User: The target is ribonuclease VapC, from Bacteria, and the binder is a nanobody. Numbering simply runs along each chain as shown.

Target sequence: MLRAVIDTHALIWYLYGDSRLSLTARNFIEQVAEAGDQLAVSAITLAEMVYLGERERINPQTLERLIAEMASESTLLVEIPLNVAAVLTLKDVPRDIVPELPDRIITATAVSLKLPIITRDRKIQASAISVIW

Starting nanobody: QVQLQESGGGLVQPGGSLRLSCAASGLVLSFFVASWYRQAPGKERELVATTSTSGSSTQYADSVKGRFTISRDNAKNTVSLQMNSLKPEDTAVYYCNLKSDGLELGLDYWGQGTQVTVSS

In silico complex, binder last:
């Protein structure tokens, strides 16, 4: 059962145990894992990891390891492709609040799925979506 | 919270075997290089074995080569050390260690240790 959409930075911080992930977000993710439930990872997050690796902002092998994790049995992380429903939902995520297209796509994915988003940016006000942080 | 919990230590006779386990939570193990260290009383902590993030590459201290086997199960977030043909000089506290290879991401994490005593 999908419980939330996780944004790019929160996901990376979780994977590496990085302290920039809030305690609230980490506890939520661990509760989802313990329940055998899942987190949605947007395909745009995967694309962002390609860019981050190319710019040496993260280990370039991070994406390959994430893909292997998502392919494992009992995986916590499930890829969500960018589909028409998410694209149409961009209209409900105001550009003046979420100006960067990747963040807007991730937010629209959460709105389309009617799920909260795990993100440090508490200013995201994309309609009825809740933020976990 | 990130936590490492070692288990499997104990008292064993020379020539015996033990299997140590390290369970990690709050992170994803496949993003870390995993190692076992040990520290005998009055000595410095020393590397025993290390394994790459996938487990495809391993290295061992000369003193344990051929007797100890490090392994990892990334799906279960666990690292193990199979210790065979134990000798009195293997007596130490054994520590699980995880090192991030994410450049500026993550930290080194250490368990609290598990005692291994090899004595007749």
């Amino acid at each position: 059962m999908l419980r939330a959409v996780i944004d790019t930075h929160a996901l990376i911080w979780y994977l590496y145990g990085d302290s920039r992930l809030s305690l609230t977000a980490r506890n939520f993710i661990e509760q989802v894992a313990e329940a055998g439930d899942q987190l949605a990872v947007s395909a745009i997050t995967l694309a962002e990891m390609v860019y981050l690796g190319e710019r040496e902002r993260i280990n370039p092998q991070t994406l390959e390891r994430l893909i292997a994790e998502m392919a494992s049995e009992s995986t916590l992380l499930v890829e969500i492709p960018l589909n028409v429903a998410a694209v149409l939902t961009l209209k409900d995520v105001p550009r003046d609040i979420v100006p960067e297209l990747p963040d807007r796509i991730i937010t629209a994915t959460a709105v389309s799925l009617k799920l909260p988003i795990i993100t440090r940016d508490r200013k995201i006000q994309a309609s009825a979506i809740s933020v976990i942080w | 919270q990130v936590q490492l919990q070692e288990s499997g230590g104990g008292l064993v006779q020379p020539g015996g075997s033990l299997r140590l386990s390290c369970a990690a939570s709050g992170l994803v193990l496949s993003f870390f290089v995993a190692s076992w260290y040990r520290q005998a009383p009055g000595k410095e902590r020393e590397l025993v074995a290390t394994t790459s993030t996938s487990g495809s590459s391993t290295q061992y201290a000369d003193s344990v080569k051929g007797r100890f086997t490090i392994s990892r199960d990334n799906a279960k977030n666990t690292v193990s050390l199979q210790m065979n043909s134990l000798k009195p000089e293997d007596t130490a506290v054994y520590y699980c260690n995880l090192k991030s290879d994410g450049l500026e991401l993550g930290l080194d994490y250490w368990g609290q240790g598990t005692q291994v005593t090899v004595s007749s």

The structures and the verdicts on binding alike come from computer prediction, not from any measurement. The first mutation is S100F, in the long third loop, CDR3. What does S100 do before the change, and how does phenylalanine fare?

Expert: S100 does little: it only grazes the target's Y16. With F100, computed binding goes far down, so the starting design remains the baseline. The model no longer settles on a placement it can trust, so there are no new contacts to read. A likely reason is size, since a large aromatic ring replaces a very small side chain.

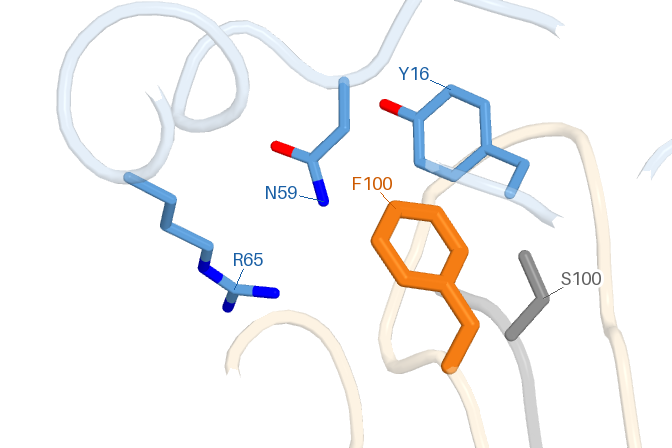
S100F in close-up, with the old side chain in gray, the new one in orange and the target's Y16, N59 and R65 in blue. Each close-up shows one of several predicted models, with close polar atoms joined by dashes; the discussion ignores those that don't recur across predictions.

User: The next mutant changes the first loop, CDR1: F31K. What is F31 touching, and can lysine take over?

Expert: F31 lies against the target's L15, Y16, T62, R65 and L66, a largely greasy patch with an arginine at its side. Computed binding drops a long way with K31, and the baseline is unchanged. The predicted pose is too uncertain to show what lysine touches. Probably a charged side chain is a poor replacement for an aromatic one against L15 and L66.

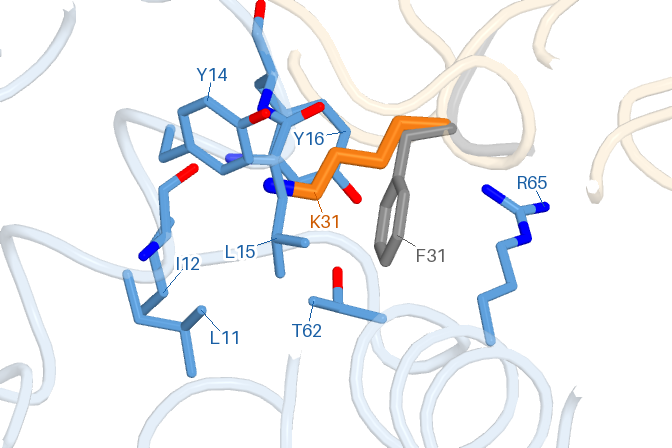
F31K laid onto the earlier design's pose, near the target's L15, Y16, T62 and R65.

User: What about the neighbouring residue, with S30R? Serine is small, and arginine is long and positively charged.

Expert: In the baseline, S30 hydrogen-bonds to the target's E69. The arginine mutant moves computed binding up, so R30 is carried forward. R30 forms a salt bridge with E69 and also lies against R65 and A68. Elsewhere, the binder's L103 gains contact with E56, while G106 loses its backbone hydrogen bond to D18. The gain plausibly comes from pairing a positive charge with the negative E69, along with the wider contact.

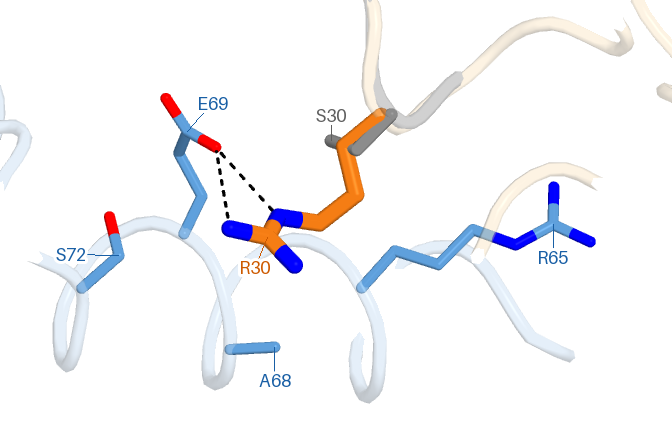
S30R in close-up, with the target's R65, A68, E69 and S72.

User: With R30 in the baseline, go back to CDR3 for G102D. Does a glycine there have any role to lose?

Expert: Only a small one, as G102 just brushes the target's N59. Computed binding holds about level, and G102 is kept. D102 does reach Y16 and I58. T53 gains a hydrogen bond to R65 and Y109 gains one to the backbone of Y16, but the backbone of the binder's G26 loses its bond to E30. Perhaps these gains and losses roughly cancel.

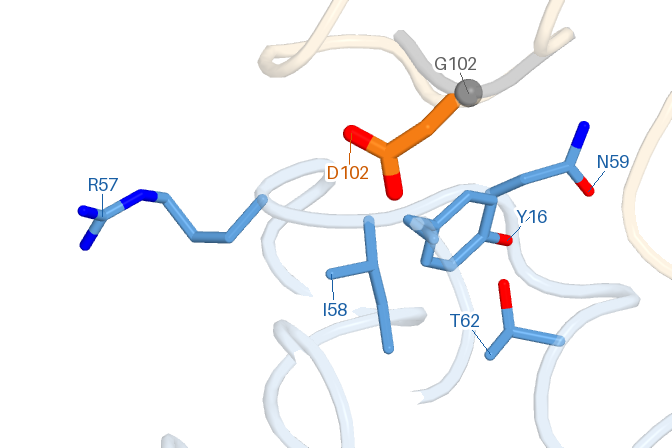
G102D in close-up, with the target's Y16, I58 and N59 among the residues drawn.

User: Now R30W. This swaps the new arginine for a big aromatic side chain. What is at stake?

Expert: At stake are the salt bridge to E69 and the contacts with R65 and A68. Computed binding falls far down, and R30 stays in the baseline. The model offers no dependable position for W30. Tryptophan has bulk but no positive charge to set against E69, which may be why it fails to stand in for arginine.

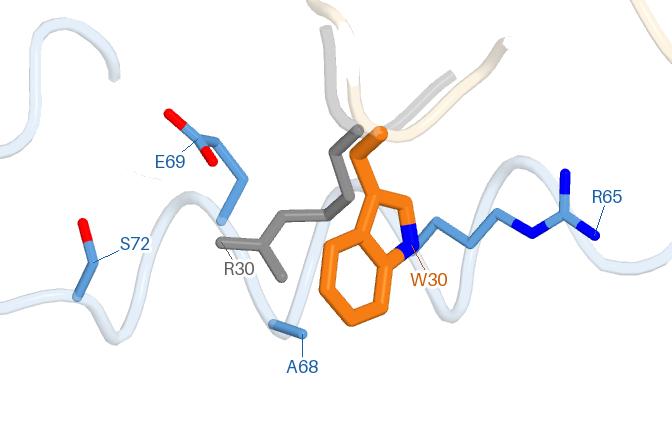
R30W in close-up, with the target's R65, A68, E69 and S72.

User: The next mutation is D101L, in CDR3. What does the aspartate hold on to?

Expert: D101 forms a salt bridge with the target's R65 and hydrogen-bonds to N59 through both its side chain and its backbone. In the leucine mutant computed binding goes down, so D101 remains. L101 keeps only the backbone bond to N59, though Y109 picks up a hydrogen bond to the backbone of Y16. A greasy side chain cannot replace the polar links to N59 and R65, which probably accounts for the drop.

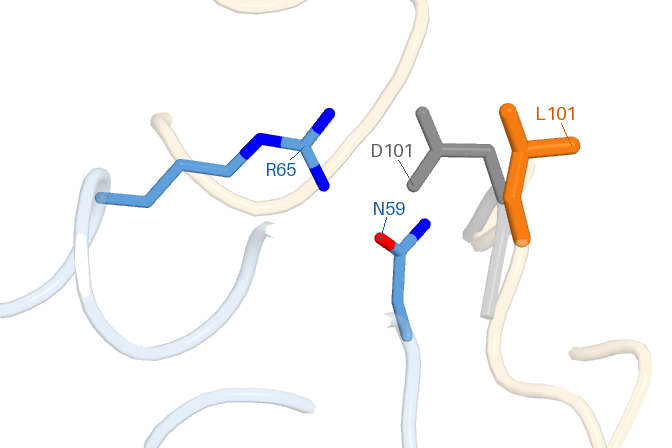
D101L in close-up, with the target's N59 and R65.

User: Back to position 100 for S100R. This side chain is long and charged, unlike the phenylalanine tried before. Does that help?

Expert: The starting point is the same, a serine that just grazes Y16. Again computed binding goes far down, and S100 is retained. No reliable pose emerges for R100 either. Phenylalanine and arginine differ in chemistry but are both much larger than serine, so lack of room is the simplest guess.

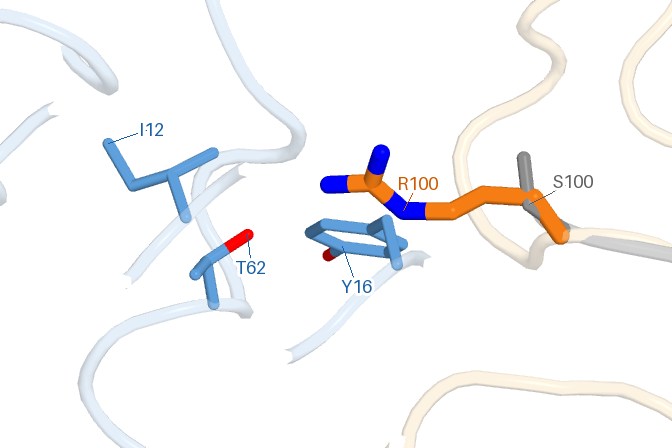
S100R laid onto the earlier design's pose, with the target's I12, Y16 and T62.

User: Try D101Q, then. Glutamine is polar but uncharged. Is that enough at 101?

Expert: D101 still has its salt bridge to R65 and its two kinds of hydrogen bond to N59. This time computed binding barely changes, and the baseline keeps D101. Q101 retains the backbone bond to N59, and Y109 again bonds to the backbone of Y16. Those are the same contacts the leucine mutant showed, so they don't explain why glutamine fares better; its polarity may simply suit the spot more.

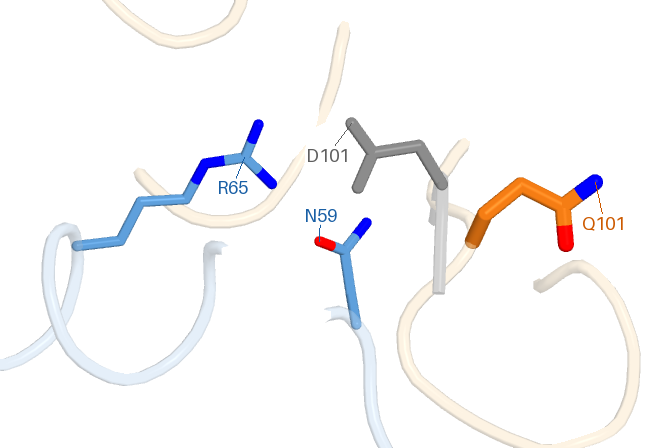
D101Q in close-up, with the target's N59 and R65.

User: E104Q also removes a negative charge in CDR3. What does E104 touch?

Expert: Very little: it makes a glancing contact with the target's R57. Computed binding stays roughly where it was, and E104 is kept. Q104 has no lasting contact of its own. Three others disappear: V2 against G17, the backbone pairing of V28 with L15, and D101's side-chain bond to N59. Why those losses cost so little is not clear from the contacts.

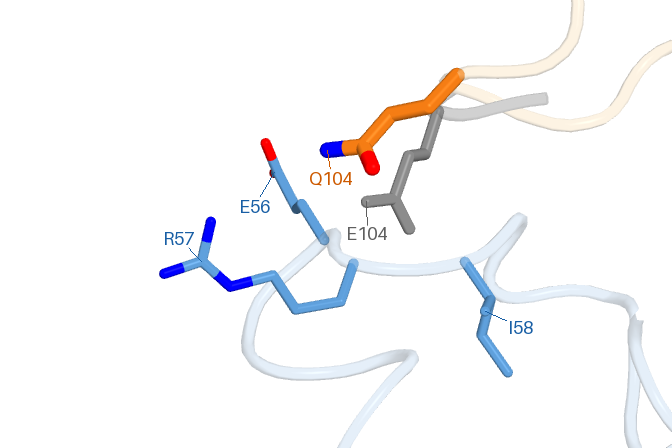
E104Q in close-up, with the target's E56, R57 and I58.

User: Now L27S in CDR1, a greasy side chain exchanged for a small polar one. Is L27 important?

Expert: Its direct contacts look minor, just light touches on the target's Y14, L15, G17 and E30. Yet computed binding goes sharply down, and L27 stays. The model cannot place the mutant with any certainty. The light contacts alone don't account for so large a fall, though the loss of greasy bulk may play a part.

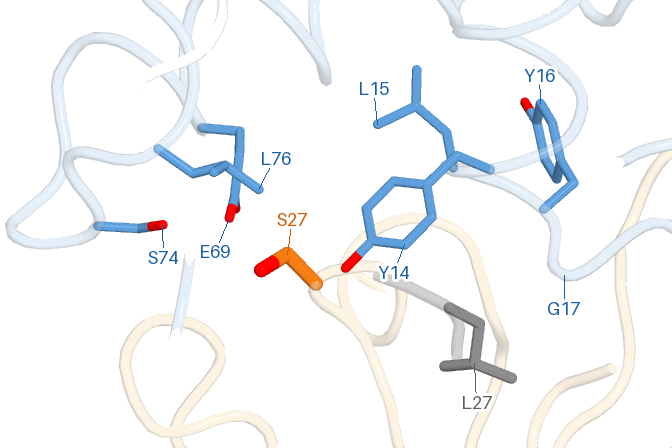
L27S laid onto the earlier design's pose, with the target's Y14, L15 and G17 among the residues drawn.

User: Position 104 comes round again as E104D. The charge stays and the side chain gets shorter. What happens?

Expert: E104 starts from that same glancing contact with R57. Computed binding goes up, and D104 enters the baseline beside R30. The backbone of D104 now hydrogen-bonds to the target's R20, and G106 regains its backbone bond to D18. In exchange, D101 loses its side-chain bond to N59 and L103 its contact with E56. The shorter side chain may let the loop sit better, but that is only an inference.

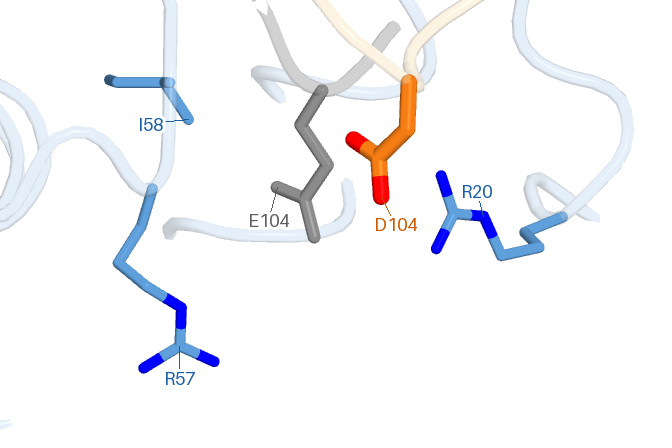
E104D in close-up, with the target's R20, R57 and I58.

User: On that baseline, R30N offers a shorter, polar but neutral side chain. Could it serve in place of arginine?

Expert: R30 is still paired with E69 and resting on R65 and A68. With N30, computed binding goes far down, so the arginine is kept. N30 hydrogen-bonds to the backbone of R65, and D101 regains its side-chain bond to N59. However, L103 loses N59, D104 loses R20 and G106 loses D18. As with tryptophan, the positive charge facing E69 is gone, a likely part of the cost.

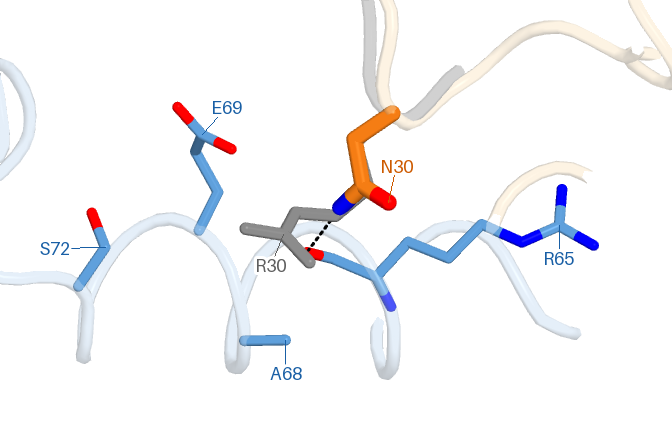
R30N in close-up, with the target's R65, A68, E69 and S72.

User: G102L puts a greasy side chain where aspartate was tried earlier. Does it find a surface?

Expert: G102 itself has only faint contact with Y16 and N59. L102 does find a surface, lying against both, yet computed binding falls heavily and G102 remains. Next to it, L103 loses I58 and N59, and D104 loses its backbone bond to R20. Leucine's bulk probably displaces its neighbours, costing more than it adds.

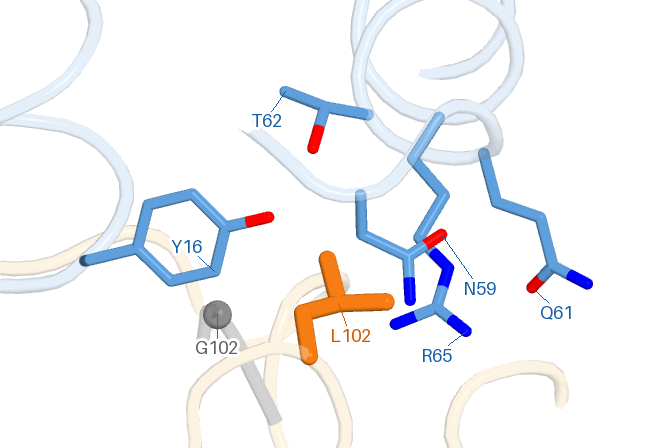
G102L in close-up, with the target's Y16, N59 and R65 among the residues drawn.

User: Next is G26E in CDR1. What does a residue with no side chain contribute?

Expert: Its backbone hydrogen-bonds to the target's R26 and E30. In the glutamate mutant computed binding goes down, and the baseline keeps G26. E26 lies against E30, and the two negative charges probably repel. D104 gains a salt bridge with R20 but loses its backbone bond there, V28 loses its backbone pairing with L15, and L105 loses I12.

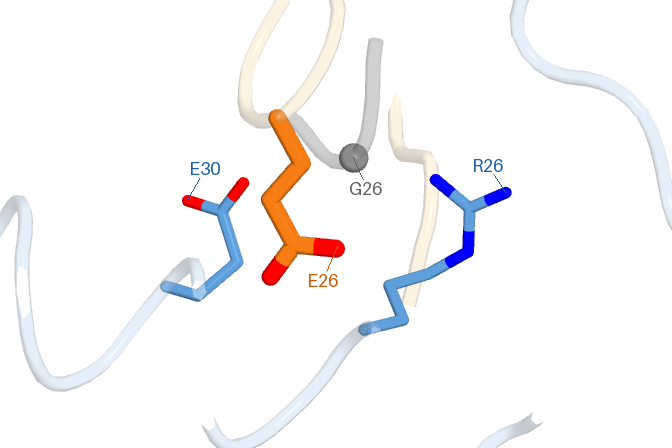
G26E in close-up, with the target's R26 and E30.

User: L107G removes a greasy side chain near the end of CDR3. What was that leucine doing?

Expert: Hardly anything visible: L107 only skims the target's Y16. Even so, computed binding goes far up, and G107 joins the baseline. G107 skims Y16 just as the leucine did, and no other contact changes. The contacts therefore don't explain this large gain.

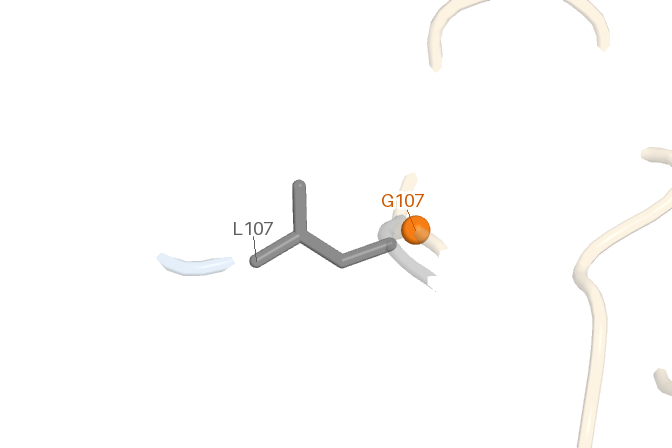
L107G in close-up, with no target residue near enough to be drawn.

User: One more at position 31: F31Q, polar like lysine but uncharged. Does losing the charge rescue it?

Expert: F31 still covers L15, Y16, T62, R65 and L66. Computed binding plunges, and F31 stays. Q31 has no trustworthy pose. Since neutral glutamine and charged lysine both fail, the shared problem is more likely the loss of a greasy aromatic ring than charge alone.

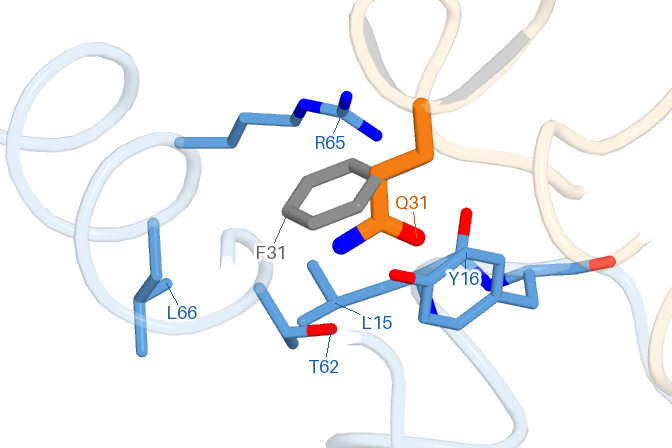
F31Q laid onto the earlier design's pose, with the target's L15, Y16, T62, R65 and L66.

User: Which design ends up best overall?

Expert: The one carrying S30R, E104D and L107G, whose computed binding is far above the starting design's.

Final nanobody: QVQLQESGGGLVQPGGSLRLSCAASGLVLRFFVASWYRQAPGKERELVATTSTSGSSTQYADSVKGRFTISRDNAKNTVSLQMNSLKPEDTAVYYCNLKSDGLDLGGDYWGQGTQVTVSS

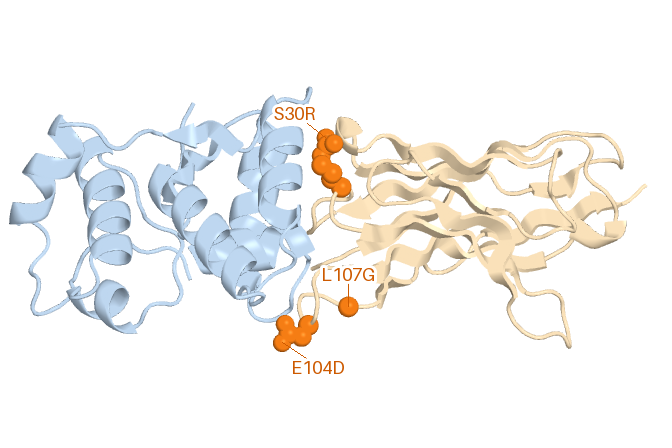
The whole final complex, with the target in pale blue, the binder in pale orange and the side chains that differ from the start as orange spheres.

User: So what does this target want from a binder?

Expert: The predictions favor a CDR1 that combines grease with one well-placed positive charge. Position 31 wants phenylalanine against L15, Y16 and L66; lysine and glutamine both fail there. Position 30 wants arginine facing E69: serine is workable but weaker in the model, while tryptophan and asparagine do badly. Leucine suits position 27 better than serine, and glycine suits 26, where a glutamate meets the target's E30.

In CDR3, keep 100 small, since both large replacements fail. Position 101 should be polar, near N59 and R65: aspartate and glutamine come out about equal, and leucine is worse. Position 102 accepts glycine or aspartate but not leucine. At 104, aspartate is favored over glutamate or glutamine, and at 107 glycine is strongly favored over leucine, for reasons the contacts leave open.

V28, F32, L103 and L105 also supply greasy contacts in the predicted interface, but no mutation tests them, so their importance is only inferred. The things to avoid are polar swaps at 27 and 31, bulk at 100, a greasy side chain at 101 or 102, and negative charge beside E30.